Interviewer: The target is the ribonuclease P protein component: MSWVKGTSLWIRHGRERQGTVIVVRRKLGNAVNRNRLKRRLRSLCLKNKKDIPKSLVIFCQLTATQTAFSELEQELKALLSKLAL

The starting nanobody, numbered sequentially along its chain, is: EVQLVESGGGVVQPGRSLRLSCAASGFTSSFGYSHWVRQAPGKGLEWIGNIDKGGITNYNPSLKSLVTISRDDSTNTLYLQMNSLRAEDTAIYYCAREETYDGFYEVDYWGKGTLVTVSS

Here is the predicted structure of the unmutated complex.
Amino acid sequence: MSWVKGTSLWIRHGRERQGTVIVVRRKLGNAVNRNRLKRRLRSLCLKNKKDIPKSLVIFCQLTATQTAFSELEQELKALLSKLAL
Amino acid sequence: EVQLVESGGGVVQPGRSLRLSCAASGFTSSFGYSHWVRQAPGKGLEWIGNIDKGGITNYNPSLKSLVTISRDDSTNTLYLQMNSLRAEDTAIYYCAREETYDGFYEVDYWGKGTLVTVSS
């Protein structure tokens, strides 16, 4: 039940239902920055949907709002590969 | 405007019980999943559990025997009952709410927290 941890994202399997949960704390930034991050993560999950498990939790670290989209994608893919083990 | 306000924290002796409240306002109508989360001094966030719109609860297995989450829809209030408190339960306790968006669940609304100190 441990997190698989990256610099900007931590991920784990979900516990109670199918689907993807994106956790964004208020201290990550103002509403504009948080909404942008959520949109980017939703897009990445859709783009990579064959690699997304049926139940996933993504916990965003403080650096996530400042991380380039391509870097977030590289990180998410690496974390998903580790989670599958 | 969405607000979550936790209350009920304070100093309690080990072995005692405490009930925390989370008053919610400004939500449009739908109850998504509501969560309790805590952060002990110098530690990361620890998920305690949640309750869905049908009243079904899920708990962190390590805390399951010590906590109960409930809600009152008429007052839009979430509760956390904690029993047999220990010094390690000292933490800031937060409530948080989910919303659904485009097939995703997003936890983006958080209270400011209420401090619980378990001390002799």

Designer: All structures and effects on binding here are computed predictions, presumably reasonable but not measured.

Interviewer: What does glutamine in place of the binder's Phe104 do?

Designer: Phe104, in CDR3, rests against the target's Thr20, Arg42, Cys45 and Leu46. With glutamine, predicted affinity decreases sharply, and the nanobody cannot be placed reliably. This partly hydrophobic patch probably suits an aromatic ring better than a polar amide.

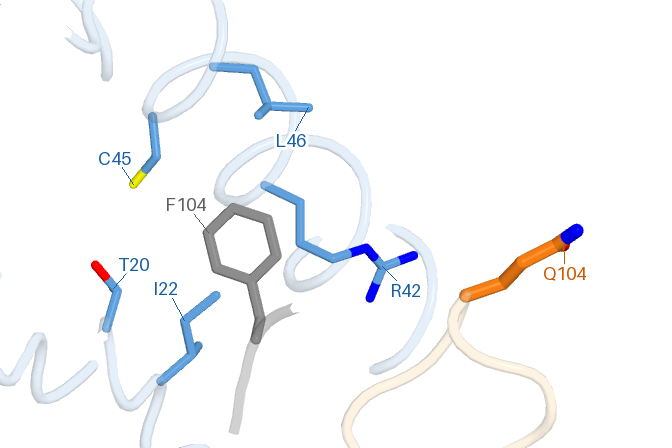
Glutamine (orange) in place of Phe104 (gray), overlaid on the earlier pose, with target Thr20, Ile22, Arg42, Cys45 and Leu46 in blue. These views use one predicted model apiece and draw its polar contacts as dashes; some don't hold up in repeat predictions, and the text doesn't count them.

Interviewer: And glutamate in place of Tyr33, in CDR1?

Designer: The tyrosine lies against the target's Glu16 and Arg17. This design is a much poorer predicted binder, with no dependable binding geometry. Losing the ring and bringing a negative charge near Glu16 may both hurt.

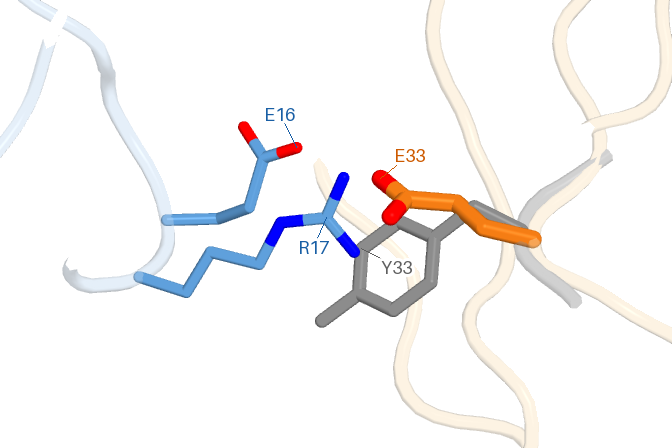
Glutamate in place of Tyr33, overlaid on the earlier pose beside target Glu16 and Arg17.

Interviewer: What about phenylalanine in place of Tyr105, in CDR3?

Designer: Tyr105 touches the target's Arg17 and Val21, and its backbone hydrogen-bonds to those of Thr20 and Ile22. The modelled interaction gets far weaker, and the pose becomes uncertain. Only a hydroxyl is removed, so that group seems to matter, though the contacts don't show why.

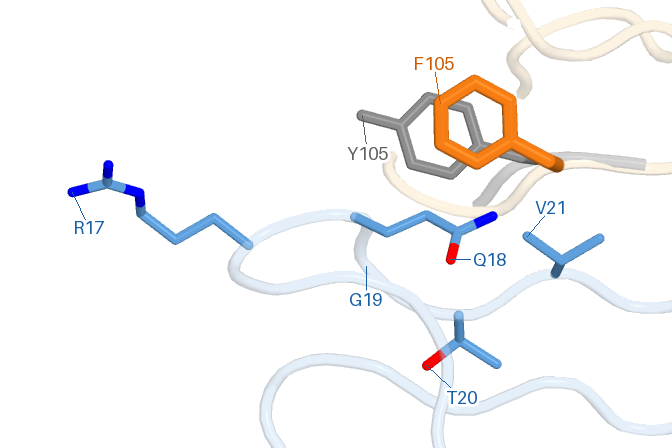
Phenylalanine in place of Tyr105, with the target stretch from Arg17 to Val21.

Interviewer: How does valine in place of the binder's Tyr101 fare?

Designer: This CDR3 tyrosine leans on Arg42, in a target helix. Predicted affinity increases, making this design the running best. Valine keeps that contact, and the binder's Asp102 gains a salt bridge to Arg42. The compact side chain may let its acidic neighbour reach the arginine.

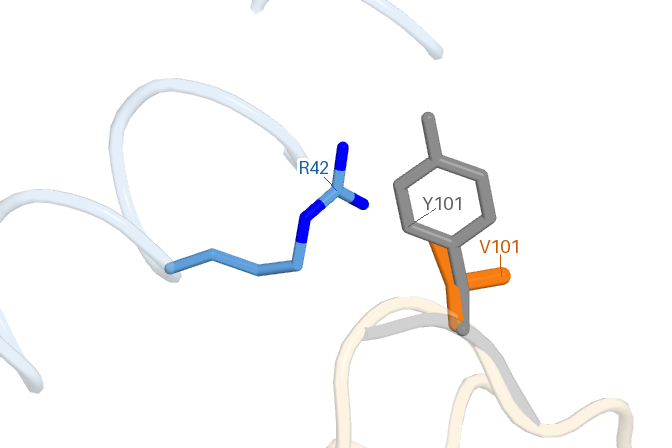
Valine in place of Tyr101, beside target Arg42.

Interviewer: On that design, what does glutamate in place of the binder's Asp102 do?

Designer: Asp102 supplies the salt bridge to target Arg42. Predicted affinity is essentially unchanged, so aspartate stays. Glutamate keeps the bridge and also rests against the arginine, suggesting that either length of acid can serve.

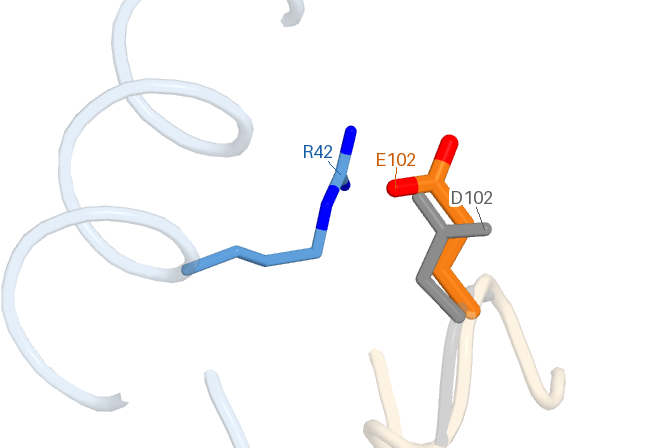
Glutamate in place of Asp102, beside target Arg42.

Interviewer: And aspartate in place of Asn58, in CDR2?

Designer: Asn58 only grazes the target's Glu16 in the running best. The modelled interaction stays about as strong, and the substitution is not kept. Aspartate brushes target Arg15 instead, apparently too lightly for the opposite charges to help.

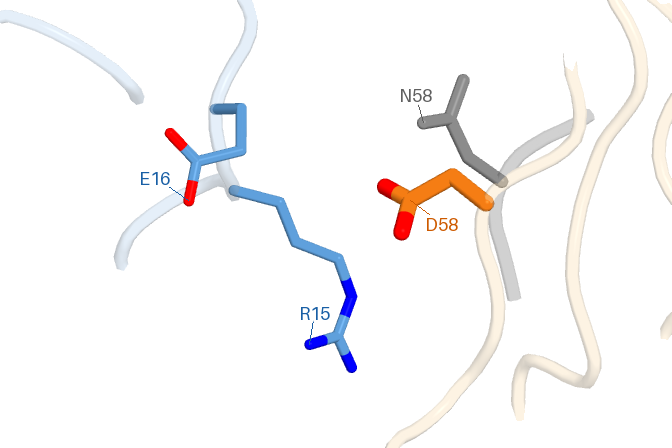
Aspartate in place of Asn58, near target Arg15 and Glu16.

Interviewer: What happens with proline in place of Glu106, in CDR3?

Designer: Glu106 forms salt bridges with the target's Lys38 and Arg42. Proline is predicted to diminish binding greatly, leaving no trustworthy pose. It removes the charge and may also distort the backbone between two binder residues that pair with a target strand.

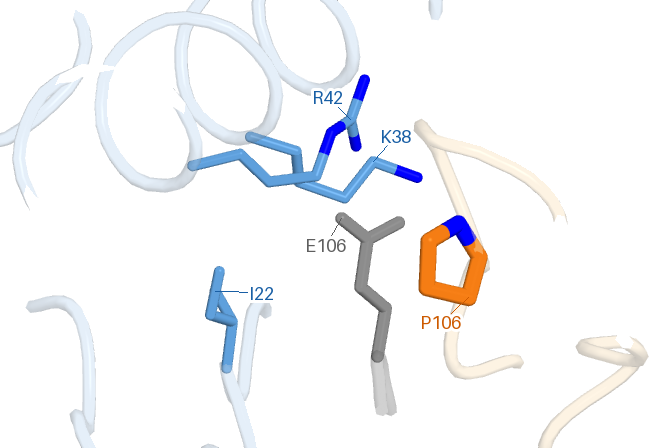
Proline in place of Glu106, overlaid on the earlier pose with target Ile22, Lys38 and Arg42.

Interviewer: And alanine in place of the binder's Val107?

Designer: Val107 sits against target Val23 and makes backbone hydrogen bonds with Ile22 and Val24. Predicted affinity decreases steeply, and the placement becomes unreliable. Alanine could make the same backbone bonds, so the loss probably reflects valine's hydrophobic bulk or its preference for an extended strand.

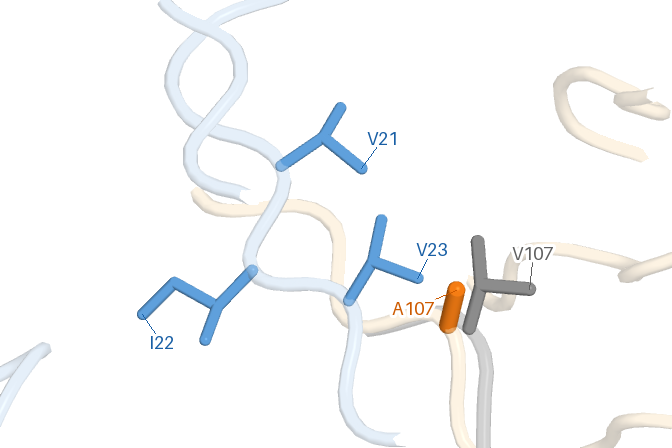
Alanine in place of Val107, with target Val21, Ile22 and Val23.

Interviewer: Suppose the binder has glutamate in place of both Tyr33 and Val101?

Designer: Tyr33 now touches target Arg17, and Val101 touches target Arg42. The pair makes a far poorer predicted binder with no settled pose. Glutamate at 33 is unfavorable alone in the starting design and could account for this, so the effect at 101 remains unknown.

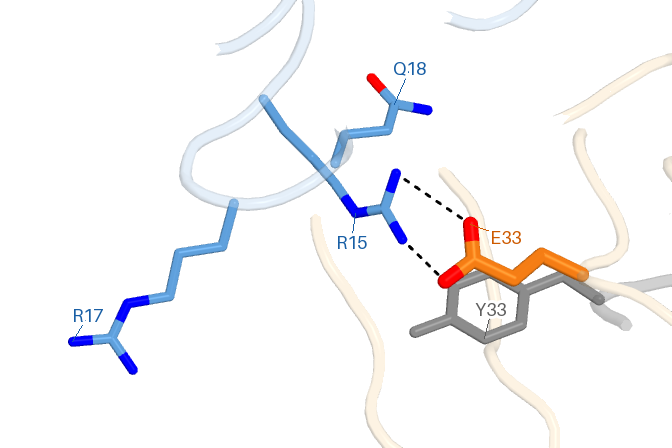
Glutamate in place of Tyr33, with target Arg15, Arg17 and Gln18.

Interviewer: What about lysine in place of Glu98, in CDR3?

Designer: Glu98 makes a salt bridge with target Arg17. The modelled interaction gets much weaker, and no reliable arrangement emerges. Reversing the charge likely turns attraction into repulsion.

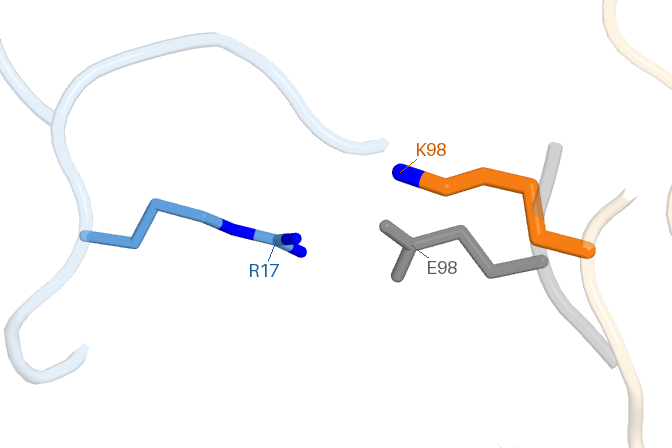
Lysine in place of Glu98, overlaid on the earlier pose beside target Arg17.

Interviewer: How does isoleucine in place of the binder's Asp108 fare?

Designer: This CDR3 aspartate forms salt bridges with the target's Arg34 and Lys38, and its backbone hydrogen-bonds to Arg26. Predicted affinity decreases greatly, with the pose left in doubt. A hydrophobic side chain presumably cannot replace an acid amid these positive charges.

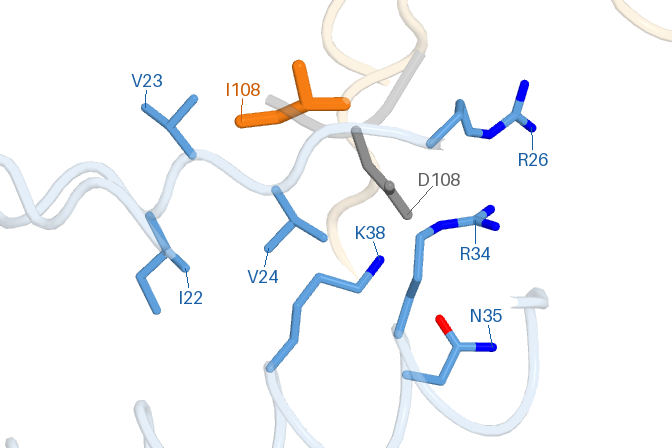
Isoleucine in place of Asp108, overlaid on the earlier pose with target residues including Val24, Arg26, Arg34 and Lys38.

Interviewer: What if the binder takes alanine in place of Tyr33, together with aspartate in place of Asn58?

Designer: Tyr33 lies against target Arg17, while Asn58 skims target Glu16. The combination is predicted to boost binding and becomes the running best. Ala33 hardly reaches Arg17, but Asp58 now rests against target Arg15 and forms a salt bridge with it, despite the like charge of Glu16 nearby. The binder's Asp108 also gains contact with target Val24.

Since Asp58 alone makes little difference, the smaller residue at 33 may let the target loop settle differently. Alanine is not tried alone, so it could be helping independently or through the pairing.

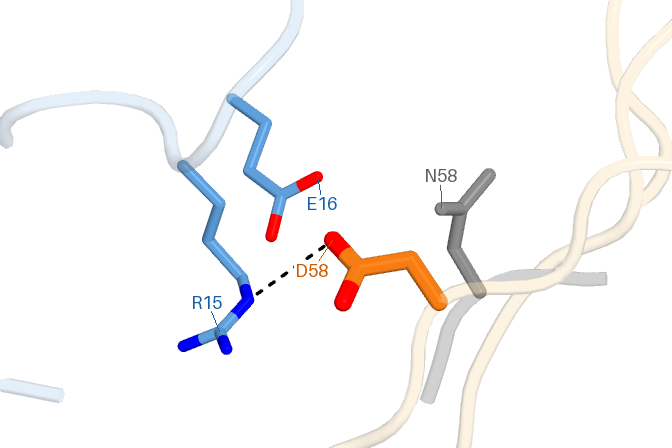
Aspartate in place of Asn58, with target Arg15 and Glu16.

Interviewer: From there, what does glutamate in place of the binder's Phe104 do?

Designer: The ring still contacts target Thr20, Arg42, Cys45 and Leu46. This design is a much poorer predicted binder and cannot be positioned with confidence. Any attraction to Arg42 apparently fails to repay the lost hydrophobic contact.

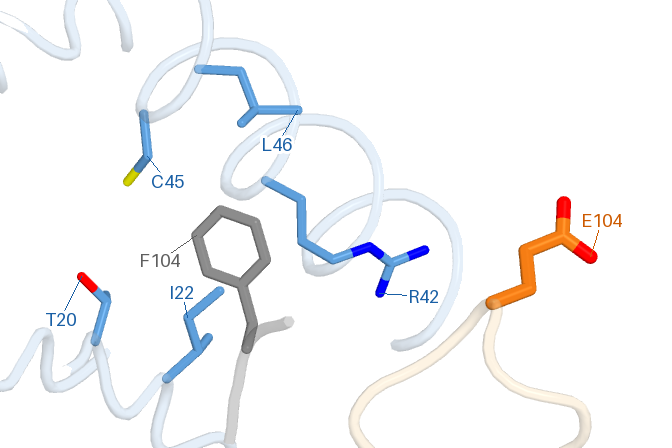
Glutamate in place of Phe104, overlaid on the earlier pose with target Thr20, Ile22, Arg42, Cys45 and Leu46.

Interviewer: And aspartate in place of that same Phe104?

Designer: It replaces the ring on the same patch between target strand and helix. The modelled interaction gets far weaker, without a dependable pose. A short, charged side chain probably leaves the space unfilled and is costly to remove from water.

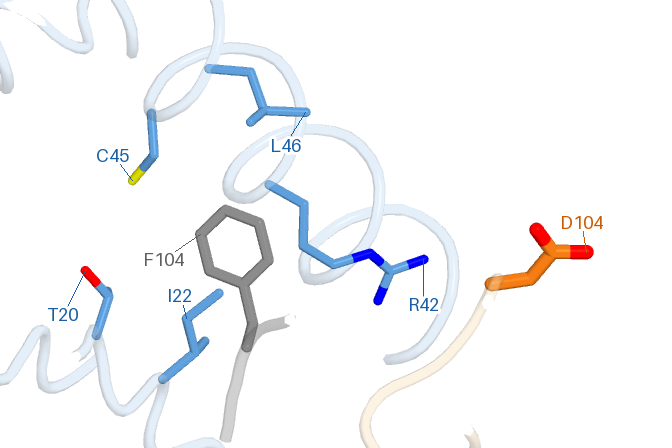
Aspartate in place of Phe104, overlaid on the earlier pose with target Thr20, Ile22, Arg42, Cys45 and Leu46.

Interviewer: What about tryptophan in place of the binder's Ala33, plus glutamine in place of its Tyr105?

Designer: Ala33 grazes target Arg17, while Tyr105 contacts Arg17 and Val21 and pairs with the target strand. Predicted affinity decreases sharply. Trp33 finds no lasting contact. Gln105 keeps the backbone pairing and Val21 contact and adds a hydrogen bond to the backbone of target Gln18, but loses Arg17.

The binder's Glu98 also loses its salt bridge to Arg17, and Asp108 its contact with target Val24. Releasing Arg17 may be the main cost, though neither substitution can be blamed alone.

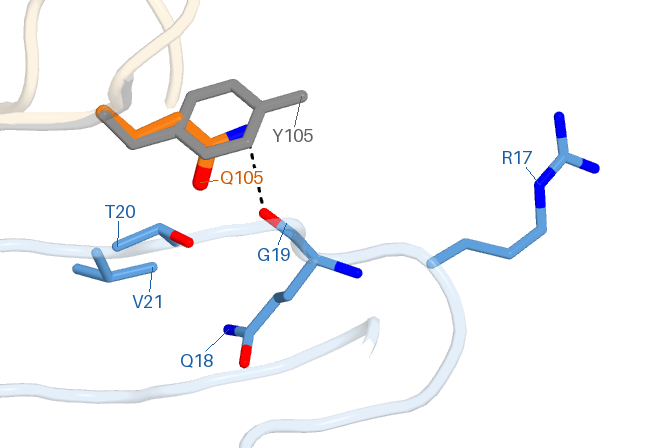
Glutamine in place of Tyr105, with the target stretch from Arg17 to Val21.

Interviewer: How does glutamine in place of the binder's Phe104 fare in this running best?

Designer: Phe104 has the same target partners, Thr20, Arg42, Cys45 and Leu46. Glutamine is again predicted to diminish binding greatly, and the pose is uncertain. The gains elsewhere do not seem to make the ring dispensable.

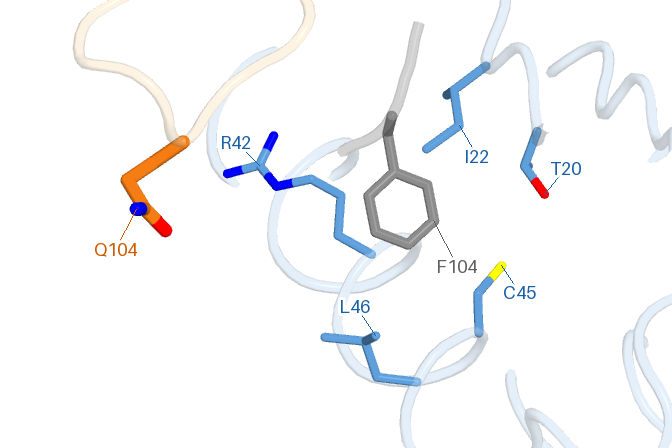
Glutamine in place of Phe104, overlaid on the earlier pose with target Thr20, Ile22, Arg42, Cys45 and Leu46.

Interviewer: And glutamine in place of the binder's Ala33, with tryptophan in place of its Asp102?

Designer: Ala33 lightly touches target Arg17, and Asp102 forms a salt bridge with target Arg42. The result is a far poorer predicted binder with no reliable placement. Losing the bridge, adding bulk at either site, or both could be responsible.

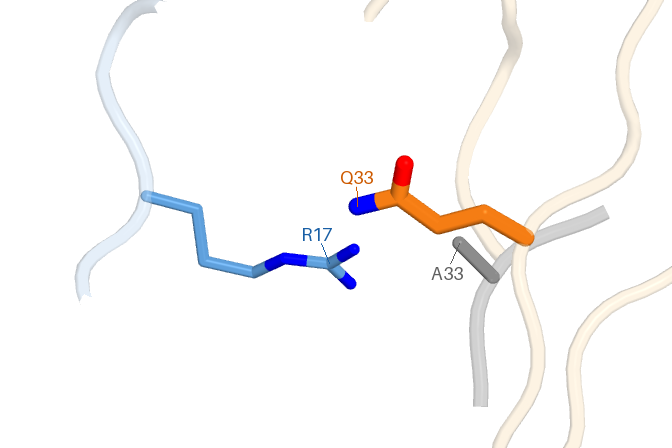
Glutamine in place of Ala33, near target Arg17.

Interviewer: What does leucine in place of the binder's Val101 do?

Designer: Valine rests against target Arg42. The modelled interaction gets much weaker, and the geometry becomes doubtful. Size alone cannot explain this, because the larger tyrosine supports a bound pose in the starting design. Valine's branching near the backbone may suit the loop, but the contacts don't settle it.

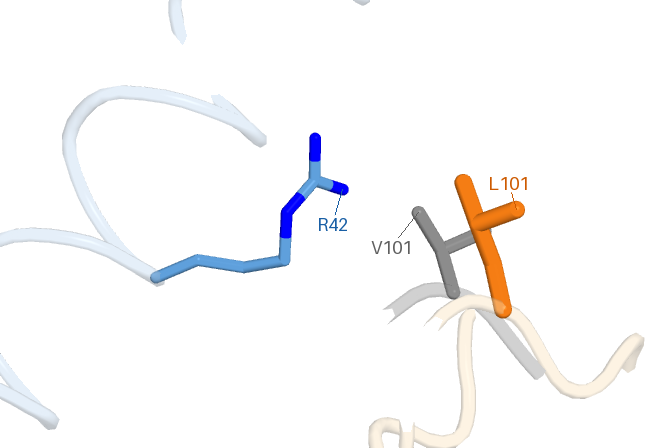
Leucine in place of Val101, beside target Arg42.

Interviewer: And asparagine in place of Ser30, in CDR1?

Designer: Ser30 has no consistent contact with the target. Predicted affinity increases, and this design becomes the running best. Asn30 has no stable target partner either, so direct contacts don't explain the gain. The binder's Asp58 is no longer close to target Glu16, which may reflect an indirect easing of repulsion.

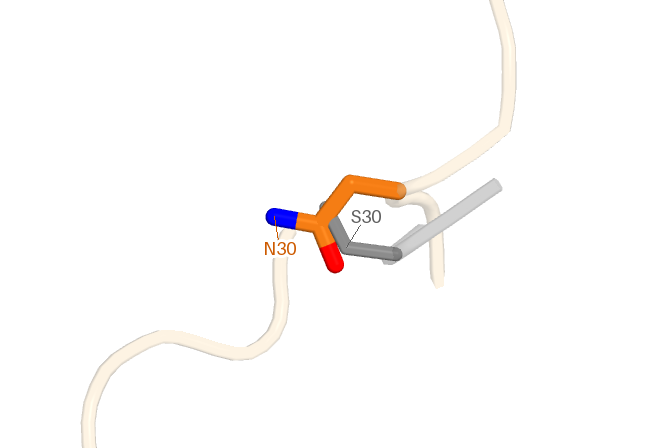
Asparagine in place of Ser30, with no target residue near enough to be drawn.

Interviewer: Which design is best overall?

Designer: The one combining asparagine in place of Ser30, alanine in place of Tyr33, aspartate in place of Asn58 and valine in place of Tyr101. It is a far better predicted binder than the start, with a confidently modelled interface.

Its sequence is: EVQLVESGGGVVQPGRSLRLSCAASGFTSNFGASHWVRQAPGKGLEWIGNIDKGGITDYNPSLKSLVTISRDDSTNTLYLQMNSLRAEDTAIYYCAREETVDGFYEVDYWGKGTLVTVSS

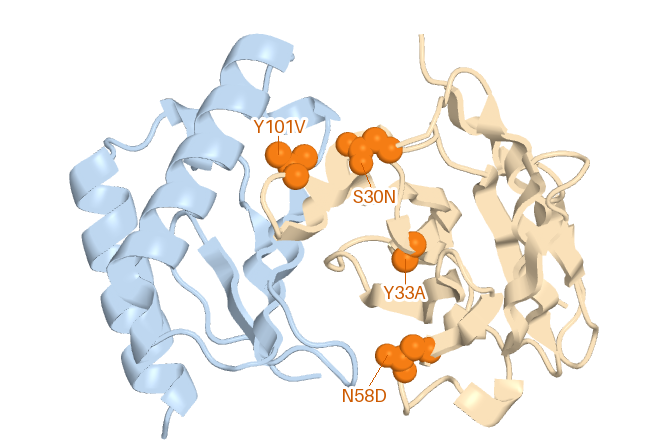
The whole final complex, with the target pale blue, the binder pale orange and side chains that differ from the start as orange spheres.

Interviewer: What does this target want from a binder?

Designer: The predictions favor a CDR3 that pairs its backbone with the target strand from Thr20 to Val24. It carries phenylalanine at 104 for the hydrophobic patch, tyrosine with its hydroxyl at 105, and valines at 101 and 107.

Around that core, they favor acids facing the target's positive charges: binder Asp58 with target Arg15, Glu98 with Arg17, Asp102 and Glu106 with Arg42, and Asp108 with Arg26, Arg34 and Lys38. Alanine at 33 is favored alongside Asp58, as is asparagine at 30. The framework's Leu45, Trp47 and Trp110 also contact the target, though no design varies them.

The predictions argue against polar or charged replacements for the binder's Phe104, glutamate at 33, proline at 106, and losing the acids at 98 or 108. Even conservative substitutions, such as leucine at 101, phenylalanine at 105 or alanine at 107, carry a large predicted cost.